# Fitting a minibinder to a molybdopterin oxidoreductase

This site on a molybdopterin oxidoreductase from the Terrabacteria group poses a problem of mixed chemistry. A helix offers greasy side chains, the neighboring strands carry serine and threonine hydroxyls, and arginines add positive charge. A binder has to cover the nonpolar surface while compensating any polar groups that it takes away from water.

The target sequence: MEVKEITCIVCPLGCRIKVEMEGGEIKSIKGYSCPKGLEYAKNEVTMPKRMVTTSVRAKGGHLPLLSVRTKEPVPKEKIHEIMLELAKIEVKAPVKIGDVIVKNILGTGVDVIATRNLYKKEVS

The starting minibinder, 74 residues long: SEYFSEEEIEFFLEILEEEIKALGGKPEEDVEQAEEILFFYHEEMGVSKKQIKKFVERNQSFFGDDEELKKFLD

Predicted starting complex, target first:
Amino acid sequence: MEVKEITCIVCPLGCRIKVEMEGGEIKSIKGYSCPKGLEYAKNEVTMPKRMVTTSVRAKGGHLPLLSVRTKEPVPKEKIHEIMLELAKIEVKAPVKIGDVIVKNILGTGVDVIATRNLYKKEVS
Amino acid sequence: SEYFSEEEIEFFLEILEEEIKALGGKPEEDVEQAEEILFFYHEEMGVSKKQIKKFVERNQSFFGDDEELKKFLD
Repeated sequence: MEVKEITCIVCPLGCRIKVEMEGGEIKSIKGYSCPKGLEYAKNEVTMPKRMVTTSVRAKGGHLPLLSVRTKEPVPKEKIHEIMLELAKIEVKAPVKIGDVIVKNILGTGVDVIATRNLYKKEVS
Repeated sequence: SEYFSEEEIEFFLEILEEEIKALGGKPEEDVEQAEEILFFYHEEMGVSKKQIKKFVERNQSFFGDDEELKKFLD
């Protein structure tokens, strides 16, 4: 039996909602004052989050691709859209590790950052 | 996986393979980074262990005899 406590943000009331869970199943939800608060609590406890890691296309660099990751976990349900969005990205060398490649990916509030340095091709 | 088509999975594996061929497998951190991406593809995108095993086998010069990868594929 797991108990999760959430502060509802759908209105200024700020209800403290308690959700009892067993085996990933919601057993009870208490403390909400409206249907929107109930829905908010259900979404918060059932929204697993994951780090995303992949490679994006690069131009002008010593490598044709750049490894990236989300700075924070993102909702698992958004991963498919995030991967498709990242598939459209083409970064231009140079890039330093930690540079923001995509800010606020798909409105998640999470940035995508470089996990590798990408140097310019030798041009001399 | 139901959310990623075979075509989408092949696309991402091809992109990773292109990066691997350009890297050449010299620094150990490059191999570890590619492994993290493969583990993510398996866990979150539905790429099978069989697909990853084939991917690793055709890129054996890059991955070498990595112990962590062998345990994963067992």

A script chose the mutations, and each step was built on the running best and compared with it. All structures and binding effects here were computed, and none was measured.

## The central strands and the helix beside them

Step 1 was Phe40→Val + Tyr41→Leu, in the binder's second helix. Phe40 lay across the target's Val52, Thr53, Ile79 and Met83, while Tyr41 hydrogen-bonded to target Thr54. The pair was predicted to destabilize the complex greatly, and the binder could no longer be placed reliably. Losing two rings and a hydroxyl probably removed both packing and polar support.

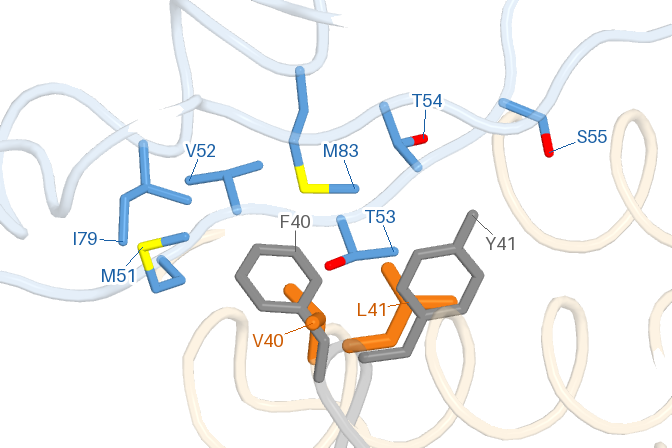
Phe40→Val + Tyr41→Leu near target Val52, Thr53, Thr54 and Met83, with old side chains gray, new ones orange and target residues blue. Throughout, dashed lines are the polar contacts of just the one model drawn; the description keeps to bonds found in a majority of the models.

In step 2, Phe4→Ser + Ile37→Asn changed a loop residue resting on target Ile79, His80 and Met83, and a helix residue covering target Thr53 and Thr54. The modelled interaction got much weaker, with no dependable pose. Small polar side chains were probably poor substitutes at these packing sites.

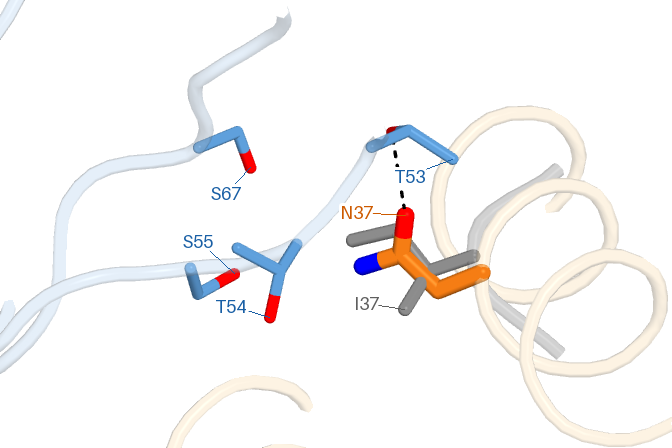
Ile37→Asn beside target Thr53, Thr54, Ser55 and Ser67.

Step 3 introduced Glu19→Phe + Glu44→Phe. Glu19 had hydrogen-bonded to target Ser55, touched Leu65 and paired with Arg116; Glu44 had a salt bridge to target Arg50 and leaned on Ile79. Severe destabilization was predicted, and the binder's position became uncertain. Phenyl rings can supply neither the charge nor the hydrogen bonding of a carboxylate, a likely reason for the loss.

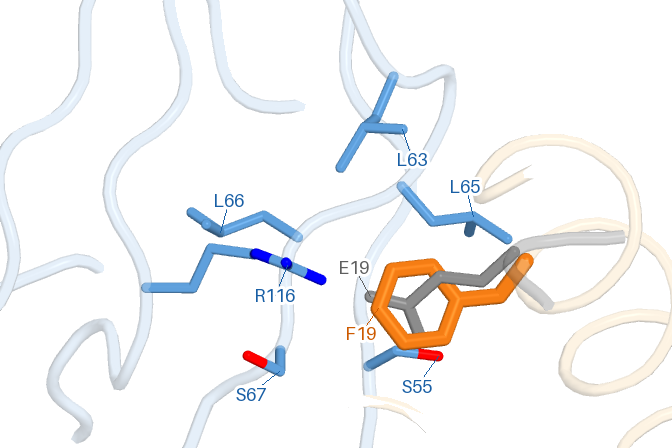
Glu19→Phe among target Ser55, Leu65, Ser67 and Arg116.

Phe4→Leu + Glu36→Asn, step 4, altered the ring against target Ile79, His80 and Met83, along with a glutamate that only grazed target Thr53. The modelled interaction got weaker. Asn36 still grazed that threonine, but Leu4 merely brushed target His80. The binder's Tyr3 lost its backbone hydrogen bond to that histidine, although its Tyr41 gained contact with target Met83. Leucine apparently could not span the patch as the ring had.

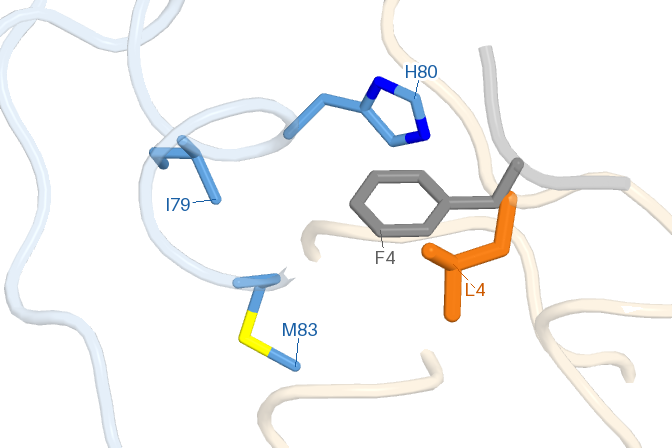
Phe4→Leu against target Ile79, His80 and Met83.

## Around the target's arginines

Step 5 combined Glu44→Asp + Lys71→Asp. Glu44 contacted target Arg50 and Ile79, whereas Lys71 had no lasting contact with the target. The change was predicted to stabilize the complex, and both mutations entered the running best. Asp44 kept the same packing and salt bridge, and Asp71 stayed off the interface, so the contacts did not explain the gain.

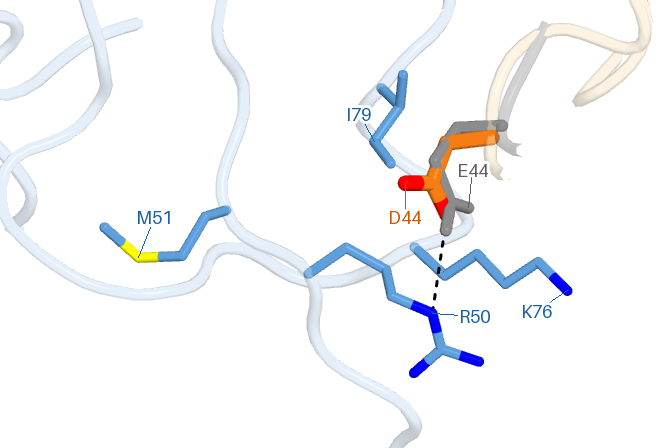
Glu44→Asp near target Arg50 and Ile79.

Next came step 6, Tyr3→Asn + Leu23→Arg. In the running best, Tyr3 lightly touched target His80 and Leu23 sat against target Leu63. The modelled interaction weakened sharply. Both contacts survived, and the binder's Glu19 and Gln33 gained hydrogen bonds to target Ser67 and Arg116, respectively. However, the new Arg23 put a positive charge close to target Arg116, and repulsion may have outweighed those additions.

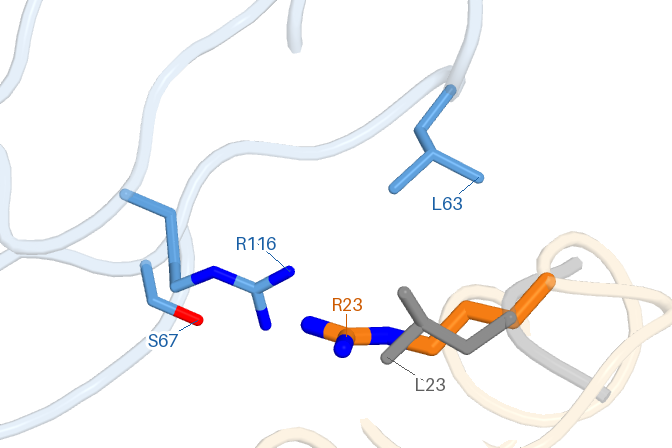
Leu23→Arg with target Leu63, Ser67 and Arg116.

Step 7 made Ile15→Leu + Gln33→Ile. Ile15 rested on target Leu65, while Gln33 touched target Ser67 and hydrogen-bonded to Thr115. The modelled interaction got stronger, and both mutations were carried forward. Leu15 reached target Arg57 as well as Leu65, while Ile33 only skimmed target Ser67, Thr115 and Arg116. Target Arg116 also gained a salt bridge from binder Glu19 and packing from Leu23, and binder Tyr41 settled against target Thr54. A better fit across these neighbors may have repaid the lost hydrogen bond.

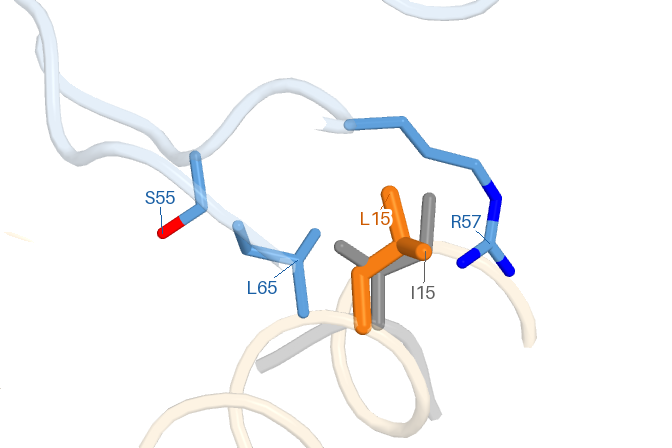
Ile15→Leu beside target Ser55, Arg57 and Leu65.

## Along the binder's two contact helices

In step 8, Glu8→His + Ile33→Thr replaced a hydrogen-bond partner of target His80 and the isoleucine near target Ser67, Thr115 and Arg116. This was predicted to destabilize the complex substantially. His8 lay against target Leu84 instead of His80, and Thr33 kept only a faint contact with target Ser67. The contacts that binder Glu19, Leu23 and Tyr41 had just gained disappeared, suggesting that the damage extended beyond the mutated sites.

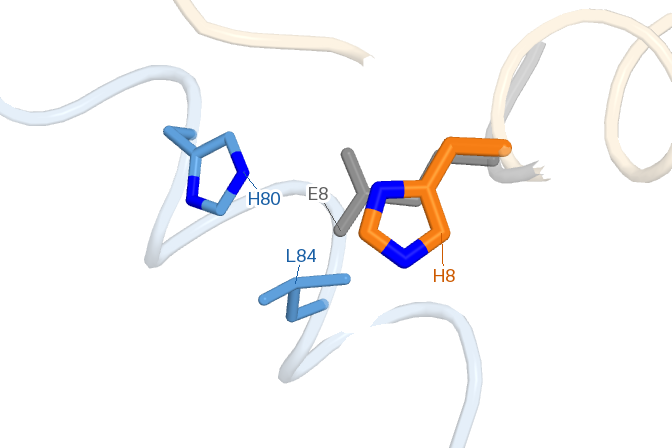
Glu8→His near target His80 and Leu84.

Step 9, Phe12→Glu + Ile37→Val, changed the ring covering target Met83 and Ala87 and the side chain over target Thr53 and Thr54. The modelled interaction became far weaker, and no clear binding arrangement emerged. A charge facing a nonpolar patch was probably costly, and the shorter valine may have loosened the packing further.

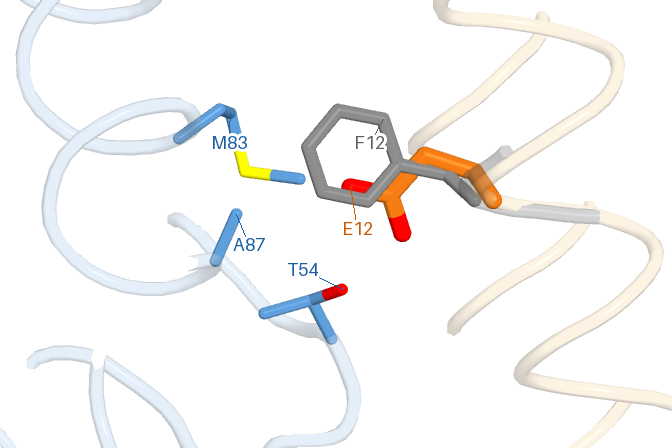
Phe12→Glu overlaid on the earlier pose, with target Thr54, Met83 and Ala87.

Glu19→Ile + Ile37→Gln followed in step 10. By then Glu19 touched target Leu65, paired with Arg116 and hydrogen-bonded to Ser55 and the Ser67 backbone; binder Ile37 still covered the two target threonines. A large destabilization was predicted, without a trustworthy pose. Isoleucine could not maintain the glutamate's polar network, and glutamine may have fitted the threonine surface poorly.

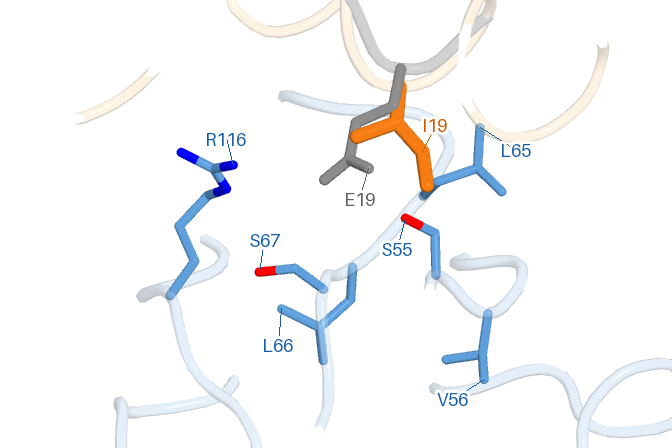
Glu19→Ile overlaid on the earlier pose, among target Ser55, Leu65, Ser67 and Arg116.

Step 11 tried Asp30→Glu + Met45→Glu. Asp30 formed a salt bridge with target Arg116, and Met45 nestled against target Met83. The modelled interaction got much weaker, and the binder adopted a different pose. Glu30 now touched target Pro64, while Glu45 contacted target Thr53 and hydrogen-bonded to its backbone. A charge beside the target's methionine, or a longer acid at its arginine, may have disfavored the original arrangement.

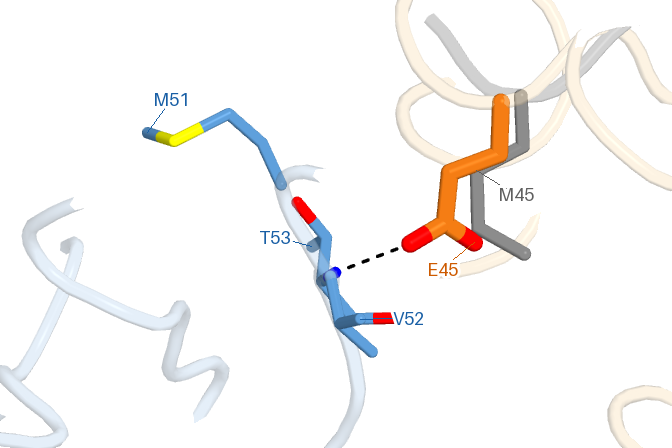
Met45→Glu near target Met51, Val52 and Thr53, with the earlier binder overlaid on the variant's pose.

For step 12, the mutations were Phe12→Leu + Asp30→Val, affecting the ring on target Met83 and Ala87 and the acid paired with target Arg116. They were predicted to destabilize the complex heavily, leaving the binding geometry unresolved. Valine cannot form a salt bridge and leucine offers less surface than phenylalanine, so either could have contributed.

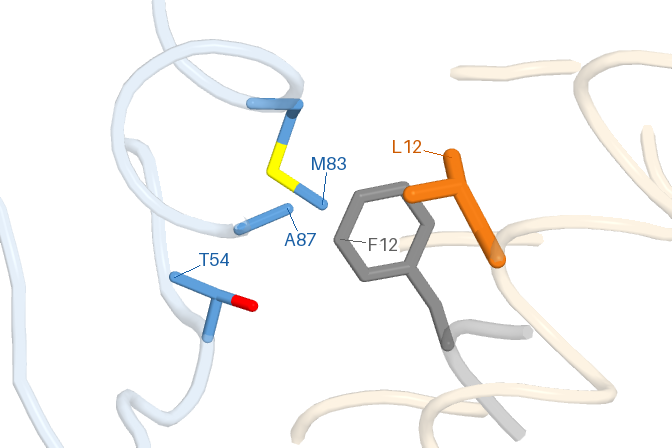
Phe12→Leu beside target Thr54, Met83 and Ala87.

Step 13 was Phe12→Leu + Leu23→Tyr. Phe12 again started on target Met83 and Ala87, and Leu23 on target Leu63 and Arg116. The modelled interaction was far weaker, with no convincing placement. Two such results with Leu12 cast suspicion on losing the ring, although the bulky tyrosine could also have been hard to accommodate.

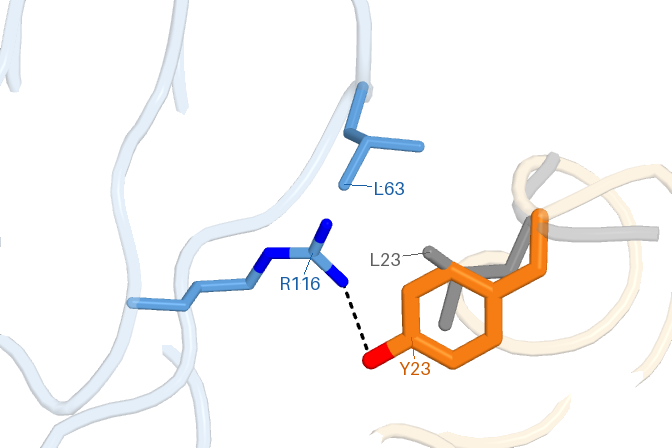
Leu23→Tyr next to target Leu63 and Arg116.

## The rims and the surface between them

In step 14, Phe4→Lys + Glu18→Phe altered both ends of the interface. Phe4 covered target Ile79, His80 and Met83; Glu18 paired with target Arg57 and touched Pro64 and Leu65. The prediction was a much less stable complex with no well-defined pose. Adding charge at a largely greasy patch while removing it beside an arginine plausibly mismatched both sites.

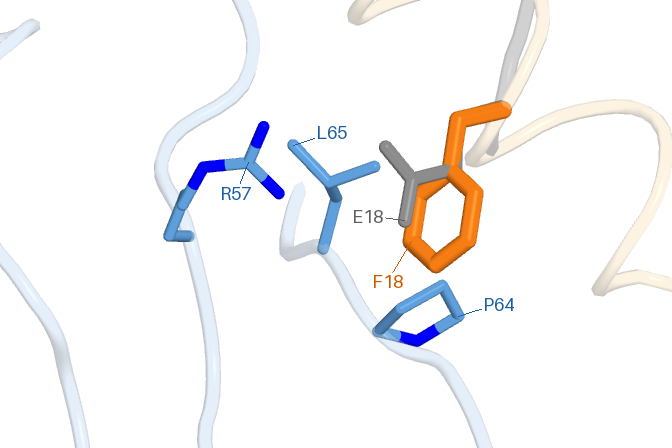
Glu18→Phe overlaid on the earlier pose, with target Arg57, Pro64 and Leu65.

Step 15 brought Ile37→Gln + Phe40→Val. Ile37 lay on target Thr53 and Thr54, and Phe40 spanned target Met51, Val52, Thr53, Ile79 and Met83. The modelled interaction weakened greatly, and new contacts could not be assigned reliably. These binder positions are about a helical turn apart, so the pair probably disrupted one continuous packing surface.

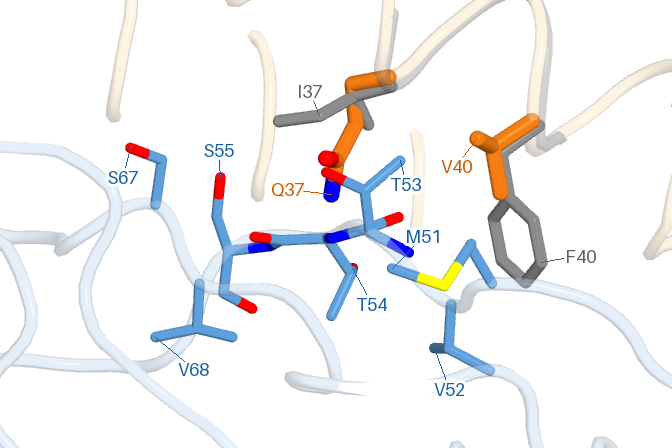
Ile37→Gln + Phe40→Val overlaid on the earlier pose, along target Met51, Val52, Thr53 and Thr54.

Phe4→Glu + Phe40→Tyr, step 16, changed two rings that shared target Ile79 and Met83. The pair was predicted to destabilize the complex severely, and the binder found no reliable position. Tyrosine's hydroxyl may have been awkward to bury, but the charge at binder position 4 could have been enough by itself.

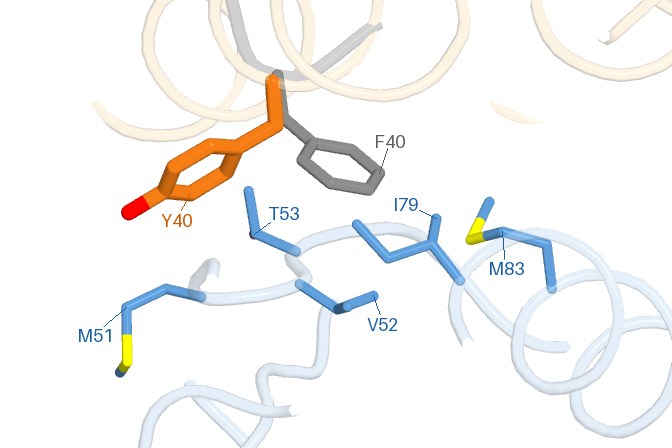
Phe40→Tyr overlaid on the earlier pose, among target Met51, Val52, Ile79 and Met83.

Step 17 made Leu23→Ile + Pro27→Ser. Leu23 touched target Leu63 and Arg116, while Pro27 sat in a binder loop without a persistent target contact. The modelled interaction got stronger, and both mutations were kept. Ile23 retained only the contact with target Leu63, and Ser27 added none. The contacts offered no clear explanation for the improvement.

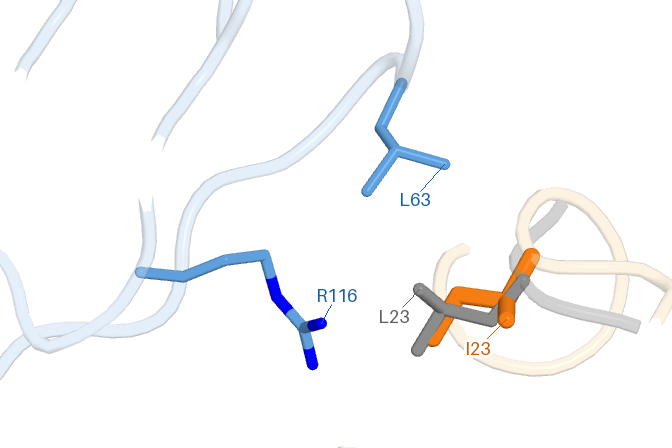
Leu23→Ile beside target Leu63 and Arg116.

## The whole interface

The overall best came from step 17 and carried Ile15→Leu + Leu23→Ile + Pro27→Ser + Gln33→Ile + Glu44→Asp + Lys71→Asp. Its modelled interaction was much stronger than that of the starting design, and its interface was predicted with confidence.

Its sequence: SEYFSEEEIEFFLELLEEEIKAIGGKSEEDVEIAEEILFFYHEDMGVSKKQIKKFVERNQSFFGDDEELKDFLD

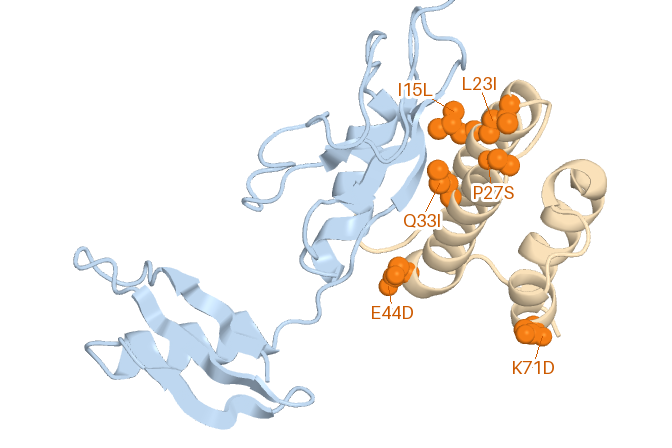
The final complex, with the target pale blue, the binder pale orange and side chains that differ from the start as orange spheres.

The predictions favor a binder that covers the target's nonpolar surface with broad side chains. Binder Phe4, Phe12, Phe40 and Met45 gathered around target Met83, while binder Ile37 and Tyr41 extended the interface over the neighboring threonines. Because mutations always came in pairs, each residue's importance remains an inference.

Around that packing, the predictions favor acids facing the target's arginines: binder Glu18 at target Arg57, binder Glu19 and Asp30 at target Arg116, and binder Asp44 at target Arg50. Binder Glu8 and Glu19 also supplied hydrogen bonds to target His80 and Ser55, respectively. Medium-sized aliphatic side chains suited binder positions 15, 23 and 33. The changes to avoid, on this computed evidence, are shrinking the interface rings, putting polar or charged groups into the nonpolar packing, swapping the salt-bridging acids for hydrophobic residues, and placing a positive charge beside target Arg116.